Target, a PsbP-related protein from Deinococcus: MPLHATRASVFLACVLLNLSAQAGATPFHDAELGFSFQPPSGWKKRAVAGARVAYLAPEQIGGHTPNLNLVVTTSPTPITAQVIREGLAGIRAGIPDMRNYSEKQVRVAGATAYLLSYDGAARGQSLHAEQLVLVKANRVYTLTGGAPSSLGGRYSPIFQKVFRSVRFTK

Starting nanobody (VHH), numbered sequentially along the chain: EVQLVESGGGLVQTGDSLRLSCAASGSISGLYLMAWFRQAPGKQRELVARVNLGGRTDYADFAKVRFTISRDTAKQTVYLQMSSLRPEDTAVYYCAVWQGLLRYWGQGTQVTVSS

Co-folded model of the target and the binder:
Amino acid sequence: MPLHATRASVFLACVLLNLSAQAGATPFHDAELGFSFQPPSGWKKRAVAGARVAYLAPEQIGGHTPNLNLVVTTSPTPITAQVIREGLAGIRAGIPDMRNYSEKQVRVAGATAYLLSYDGAARGQSLHAEQLVLVKANRVYTLTGGAPSSLGGRYSPIFQKVFRSVRFTK
Amino acid sequence: EVQLVESGGGLVQTGDSLRLSCAASGSISGLYLMAWFRQAPGKQRELVARVNLGGRTDYADFAKVRFTISRDTAKQTVYLQMSSLRPEDTAVYYCAVWQGLLRYWGQGTQVTVSS
Repeated sequence: MPLHATRASVFLACVLLNLSAQAGATPFHDAELGFSFQPPSGWKKRAVAGARVAYLAPEQIGGHTPNLNLVVTTSPTPITAQVIREGLAGIRAGIPDMRNYSEKQVRVAGATAYLLSYDGAARGQSLHAEQLVLVKANRVYTLTGGAPSSLGGRYSPIFQKVFRSVRFTK
Repeated sequence: EVQLVESGGGLVQTGDSLRLSCAASGSISGLYLMAWFRQAPGKQRELVARVNLGGRTDYADFAKVRFTISRDTAKQTVYLQMSSLRPEDTAVYYCAVWQGLLRYWGQGTQVTVSS
């Protein structure tokens, strides 16, 4: 089964693996980037191509494993307000059947960030996504939490707790 | 990093067809929107067509009838089939892809349509 080929839905970060739970007491820390966050309690760390790291919930619901992942992208040029606006417009255009989109600029860990929330389609299933998008030092850090749309209320607090735990050490 | 390589441009005559290709390579995970833009001399770069993760396409008005965008997800390649070409289609055609908040551009391929 080509789980990596279904990364066409990668924006919703649907990675299917099962696992022994590692308690969320172990923070994710990337020493090269000076970036850290506290993953959800009981979620299992997994390697996913294209993601810096991914965490999978211990449960699977309707064929979907709720998950959270980090993607880091580096710009060869300064990240201007226009680059950000075009990027956000690209997200809105790029997600199949996007609904219930909301966008809020916030400050997280001393940096400007964007909180996104929306529903979209993947493999015949409606999924809820929440993203924290931070811009620092010509890099964009994107944390994405995903779950079935019917369970967005259950998983939203879990994703939001992770977003509040983000730190830069430098 | 994403590298984009366009090909398929050239000099053609009114009424001809061309197929442009753009292959993405490098760190290509998470490409969720792919597009073609064009820029004629002295004009701003403009969207021609785009295709999202679900295969949905959007076209500029001038392209809706004569151009078809498609993508091959296995090859991470986006195509633009252009037919019934006219002199006003003369431009540099650019591939664009989105990854995260960032949009990456190819170097462009020249399309020149003579009378």

All structures and outcomes below come from computational prediction, and none has been measured.

## Design 1

G54Y/Q99Y/Y104Q gives lower predicted affinity than the starting nanobody. In the starting complex, binder G54 in CDR2 grazes target P96, while in CDR3, Q99 rests on target T73 and Y104 hydrogen-bonds to the backbone of target T74. The variant cannot be placed reliably, so its contacts offer no explanation. The starting nanobody remains the current lead.

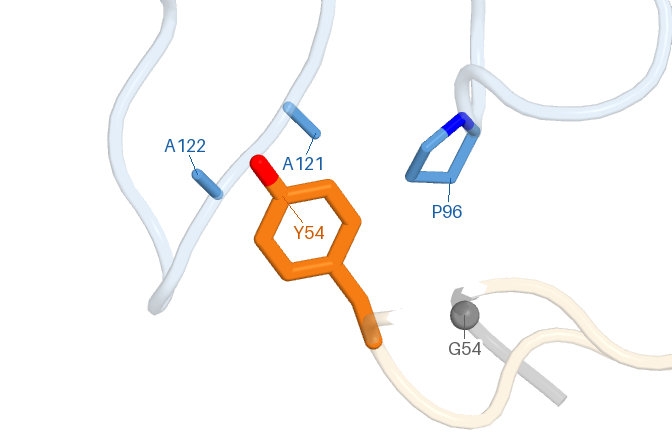
G54Y near target P96, A121 and A122, with the old side chain in gray, the new one in orange and target residues in blue. Each close-up shows one of several predicted models, with close polar atoms joined by dashes; some don't hold up in repeat predictions, and the text doesn't count them.

## Design 2

L33W/N52H/G100V also underperforms in silico and is dropped. Before replacement, L33 in CDR1 lies against target G90, A93 and G94, N52 in CDR2 meets G94, and G100 in CDR3 skims target G87 and I91. Each new side chain is larger and might crowd this helix, but no dependable complex is available to confirm that.

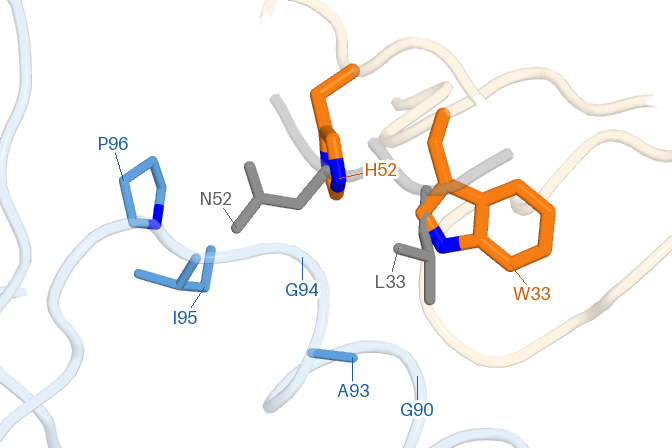
L33W and N52H beside target G90, A93, G94, I95 and P96.

## Design 3

With L101G/Y104H, both in CDR3, predicted affinity is much higher. L101 occupied a hydrophobic patch formed by target I84, G87, L88, V133 and V140. Glycine gives up that packing, and its backbone hydrogen-bonds to target T142 instead. H104 trades the tyrosine's bond to the T74 backbone for contact with target T73.

Elsewhere, binder W98 gains a hydrogen bond to the backbone of target E86, and binder Y32 leaves target G90 and G94 to touch I95 and hydrogen-bond to Q131. Removing the leucine may let the loop settle closer to the target, although this pair alone cannot apportion the credit. The design becomes the current lead.

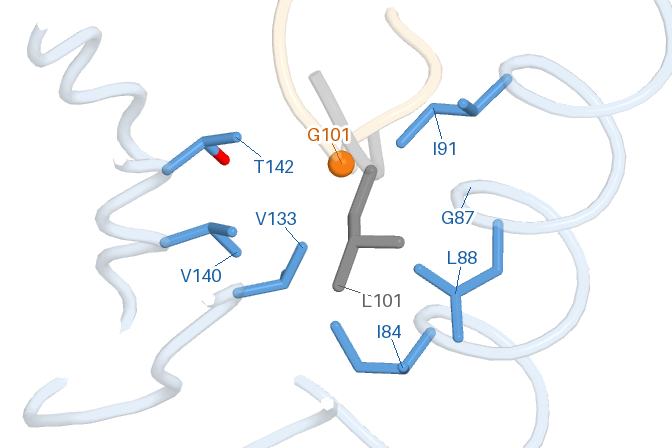
L101G among target I84, G87, L88, I91, V133, V140 and T142.

## Design 4

Y32I/L53I/Q99R outperforms the current lead in silico and takes its place. In CDR3, R99 keeps the glutamine's contacts with target V71 and T73 and adds hydrogen bonds to the backbone of target G50 and V72. Arginine's length and multiple donors suit such exposed carbonyls.

In CDR1, I32 retains target I91 but gives up I95 and the Q131 bond. In CDR2, I53 stays on target P96 without the leucine's backbone bond to G94. The arginine's new bonds are a plausible source of the gain, but the replacements are not separated here.

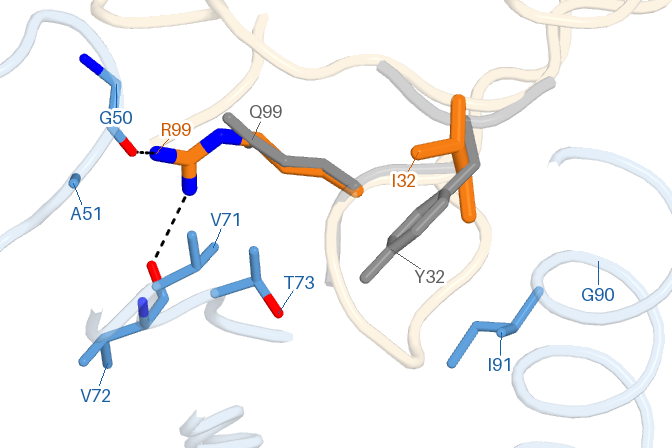
Y32I and Q99R with target G50, A51, V71, V72, T73, G90 and I91.

## Design 5

G101L alone yields a much poorer predicted binder. The leucine returns to target I84, G87, L88, V133 and V140, but the backbone bond to T142 disappears. Binder W98 also loses target G87, and binder H104 loses T73. This isolates position 101 and suggests that close approach of the loop is worth more than filling the hydrophobic patch. Glycine is retained.

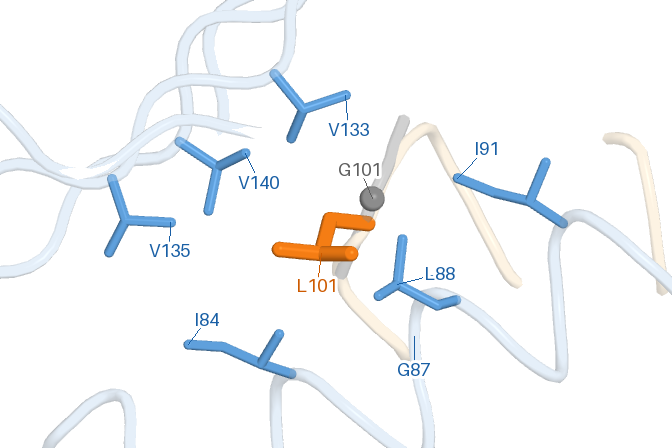
G101L against target I84, G87, L88, I91, V133, V135 and V140.

## Design 6

Predicted affinity is also much lower with G101M. The flexible methionine reaches the same patch, plus target I91, and again the T142 bond is absent. Binder S29, W98 and R99 lose contact with target A49, G87 and V71, respectively. The difficulty therefore seems to be bulk at this position, whether branched or not, and the current lead stands.

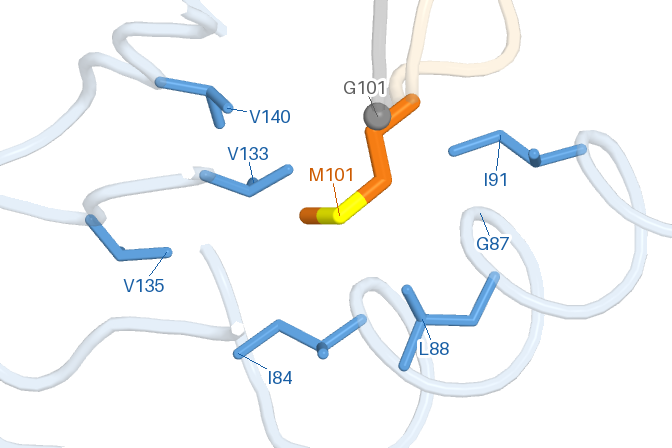
G101M against target I84, G87, L88, I91, V133, V135 and V140.

## Design 7

R103H, in CDR3, underperforms in silico by a wide margin. R103 lies along target E86 and forms a salt bridge with it. Histidine still hydrogen-bonds to E86 and adds contact with target V83, but it is shorter and mostly uncharged at neutral pH. Loss of the charge pair is the likely cost, and arginine stays.

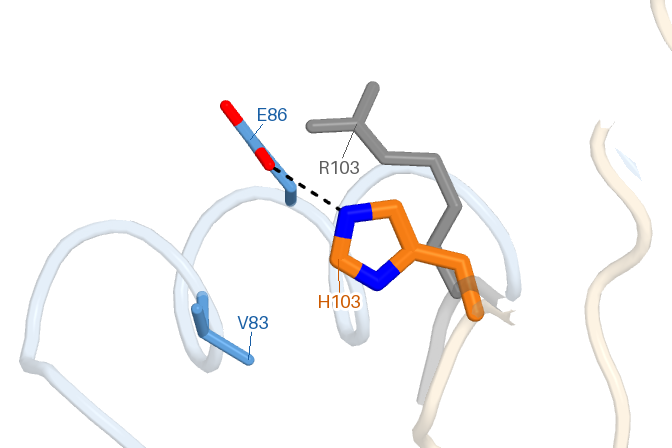
R103H beside target V83 and E86.

## Design 8

I53Q/G54H/R99S is a far poorer predicted binder than the current lead and is discarded. Serine only brushes target V71 and T73 and lacks the arginine's bonds to the G50 and V72 backbone. In CDR2, Q53 exchanges contact with target P96 for a bond to the G94 backbone, while H54 takes up P96.

The nanobody shifts on the target, with binder S29 leaving target A49 and binder L33 leaving G90. Loss of the arginine anchor could explain this, though the CDR2 replacements may contribute.

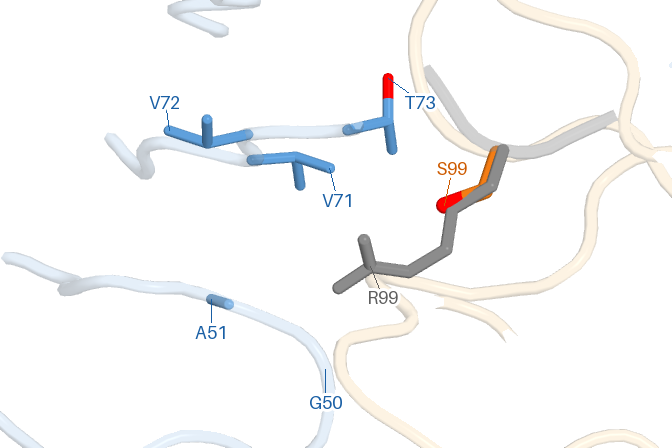
R99S near target G50, A51, V71, V72 and T73.

## Design 9

S29F, in CDR1, raises predicted affinity. Serine touched target A49 and G50 and hydrogen-bonded to the A49 backbone. Phenylalanine gives up that bond but spreads across target V10, V48, G50, A51, N69 and V71. This largely nonpolar surface appears to suit a broad aromatic ring better than a small hydroxyl group. The design is carried forward as the current lead.

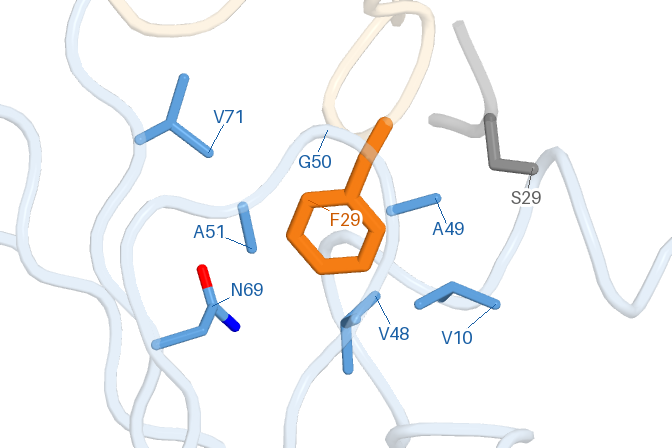
S29F with target V10, V48, A49, G50, A51, N69 and V71, the earlier binder superimposed on the new pose.

## Design 10

For G30F/R56F, predicted affinity falls steeply. Neither G30 in CDR1 nor R56 in CDR2 has a persistent target contact in the current lead, and the variant's binding mode is uncertain. Contacts do not explain the result, though replacing a glycine could alter loop shape. Neither replacement is kept.

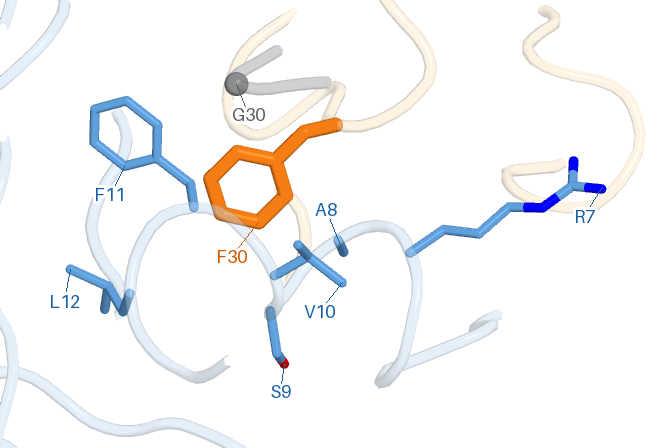
G30F near target residues R7 to L12, the variant superimposed on the earlier design's pose.

## Design 11

G54V/G101S/L102S strongly underperforms in silico, leaving the current lead unchanged. It alters binder G54 at the edge of target P96, the glycine that bonds to target T142, and L102, which lies on target T73, S75 and V140. No trustworthy placement emerges. Even a small side chain at 101 may be unwelcome, but lost leucine packing or the new valine could equally be responsible.

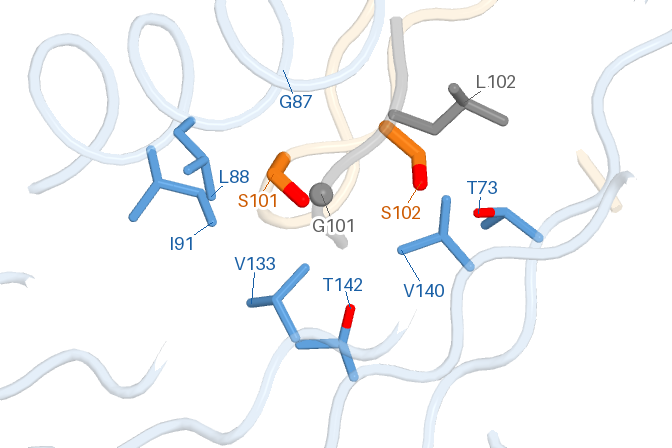
G101S and L102S with target T73, G87, L88, I91, V133, V140 and T142, the variant overlaid on the earlier design's pose.

## Design 12

G101L/R103K makes a much poorer predicted binder and is set aside. Lysine preserves the salt bridge to target E86, though not the arginine's packing against it. L101 again takes the hydrophobic patch at the expense of the T142 bond. Binder W98 loses its bond to the E86 backbone, and framework residue E1 loses target T73 and T74. Since G101L is costly by itself, this design says little about lysine at 103.

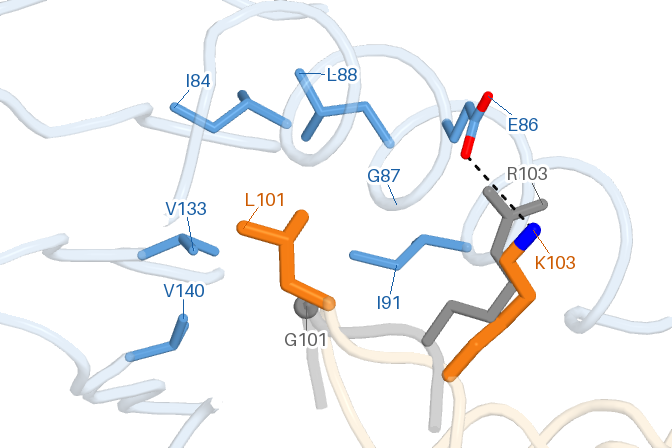
G101L and R103K with target I84, E86, G87, L88, I91, V133 and V140.

## Design 13

Predicted affinity is far lower with R99W. Tryptophan covers target G50, V71 and T73 but does not reproduce the hydrogen bonds to the G50 and V72 backbone. The adjoining loop also changes: binder G100 gains a backbone bond to T73, while G101 loses its bond to T142. Size alone evidently cannot substitute for arginine's reach and hydrogen bonding, and R99 is retained.

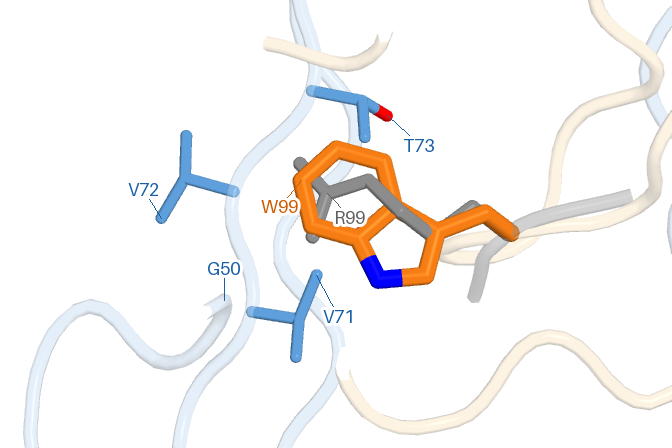
R99W beside target G50, V71, V72 and T73.

## Design 14

F29M/L33V/G54R underperforms heavily in silico and is not adopted. It removes the ring that spans the surface around target V48 and V71, shortens the side chain on target G90, A93 and G94, and puts a long, charged residue near target P96. The resulting complex is too uncertain to show which replacement matters.

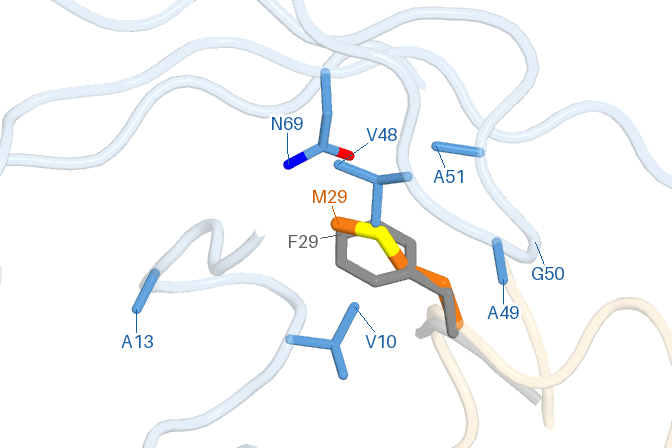
F29M near target V10, A13, V48, A49, G50, A51 and N69.

## Design 15

N52S/G100N is a substantially poorer predicted binder, so the current lead holds. S52 still touches target G94 but lacks the asparagine's bond to the A93 backbone. G100 only skimmed target V71, I91 and T142, whereas N100 presses on T142, and binder G101 loses its bond to that residue. Binder E1 and I32 also lose target T73 and G94, respectively. A side chain at 100 may obstruct the loop's approach, but its effect cannot be separated from that of N52S.

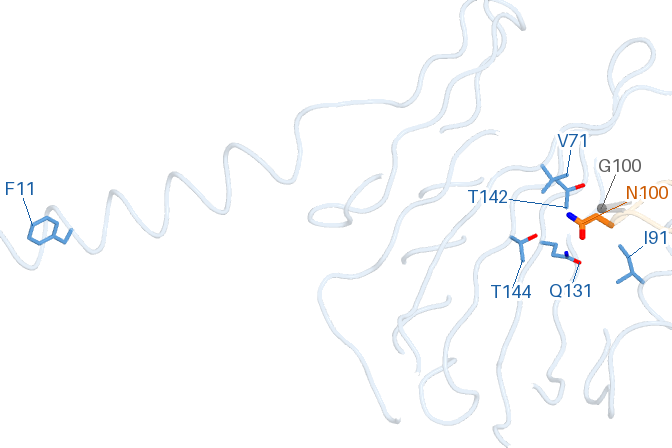
G100N among target F11, V71, I91, Q131, T142 and T144.

## Design 16

With L33N/R50I/G100A, predicted affinity drops sharply. The replacements put a polar group where L33 lay on target G90, A93 and G94, remove the CDR2 arginine that grazed A93, and add a methyl group beside binder G101. The variant has no well-defined position on the target, so the cause is unresolved. None is carried forward.

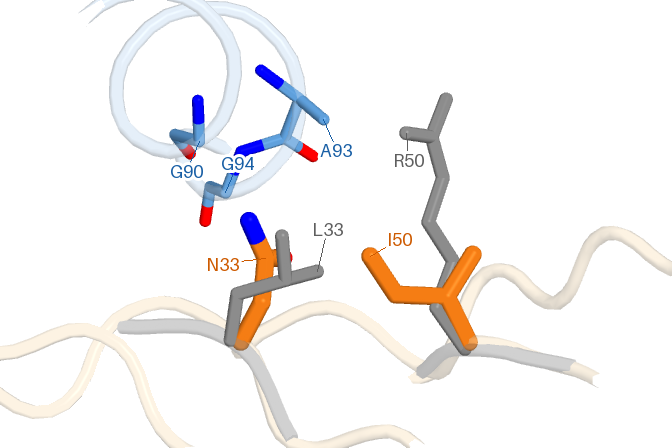
L33N and R50I near target G90, A93 and G94, the variant overlaid on the earlier design's pose.

## Design 17

S27G/F29I/I53Y has lower predicted affinity than the current lead, which is kept. I29 holds target V48, G50, A51 and N69 but no longer reaches V10 or V71. Like the serine before it, G27 in CDR1 makes only marginal contact. Y53 stays on target P96 and adds a backbone bond to G94, while binder N52 loses its bond to A93 and binder E1 loses T73 and T74. Reduced coverage at 29 is one plausible cause among these changes.

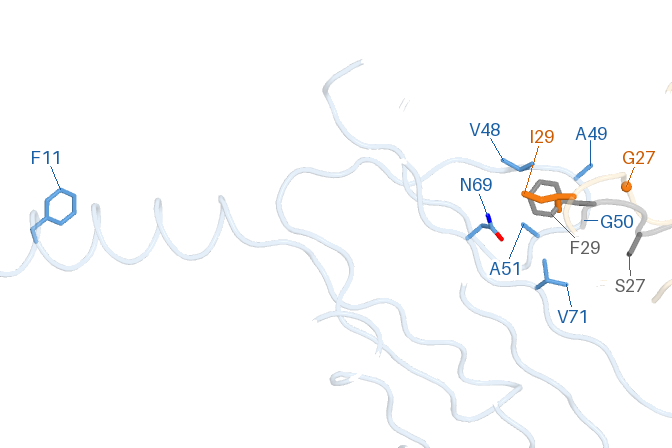
F29I and S27G with target F11, V48, A49, G50, A51, N69 and V71.

## Design 18

G101L/H104Y, which restores both starting residues, greatly underperforms in silico and is not kept. Y104 recovers its bond to the backbone of target T74, and L101 its hydrophobic patch. The T142 bond is lost, along with binder W98's hold on target E86 and G87 and binder E1's contact with T73. Tyrosine at 104 thus does not rescue leucine at 101.

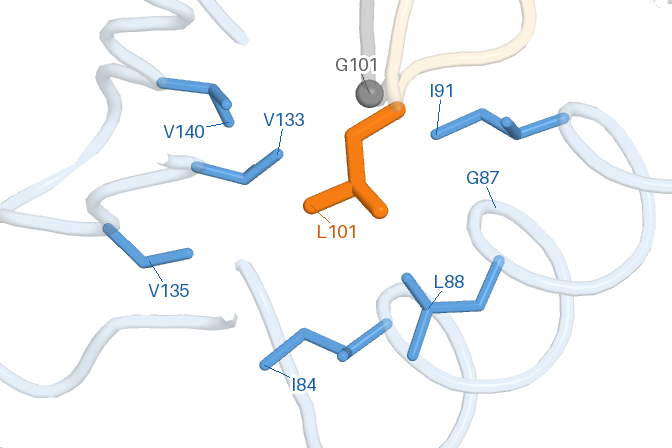
G101L with target I84, G87, L88, I91, V133, V135 and V140.

## What the predictions favor

The best design overall is design 9, which carries S29F/Y32I/L53I/Q99R/L101G/Y104H. It is a far better predicted binder than the starting nanobody, and its interface is modelled with confidence.

Final sequence: EVQLVESGGGLVQTGDSLRLSCAASGSIFGLILMAWFRQAPGKQRELVARVNIGGRTDYADFAKVRFTISRDTAKQTVYLQMSSLRPEDTAVYYCAVWRGGLRHWGQGTQVTVSS

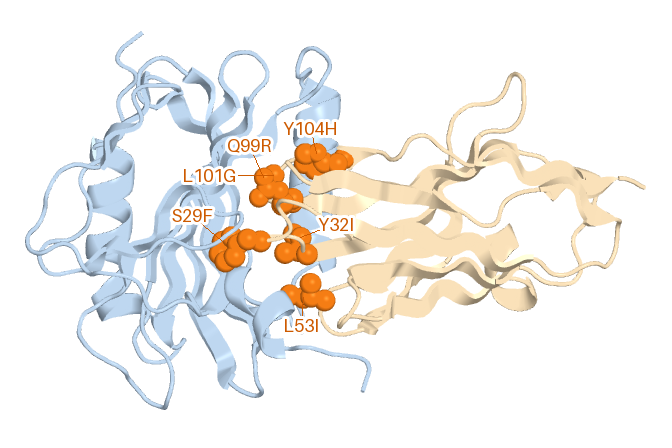
The final complex, with the target in pale blue, the binder in pale orange and side chains that differ from the start as orange spheres.

The predictions favor a CDR3 that brings its backbone close to the target strands. Single replacements support glycine at binder 101, bonded to target T142; arginine at 99, reaching the backbone of target G50 and V72; and arginine at 103, paired with target E86. In CDR1, they support a broad hydrophobic side chain, phenylalanine, at 29, covering the surface from target V10 and V48 to V71.

The remaining contacts are not tested individually. Binder I32, L33 and W98 provide nonpolar cover along the target helix from E86 to G94, with W98 and N52 hydrogen-bonding to its backbone. Binder I53 meets target P96, while L102, H104 and E1 gather around target T73.

The predictions argue most clearly against filling the hydrophobic patch from position 101, trading the hydrogen bonds of R99 for aromatic bulk, and removing the positive charge at 103. Every design that replaces binder G30, G54 or G100 also has lower predicted affinity, but each carries other replacements, so keeping those glycines is only a precaution.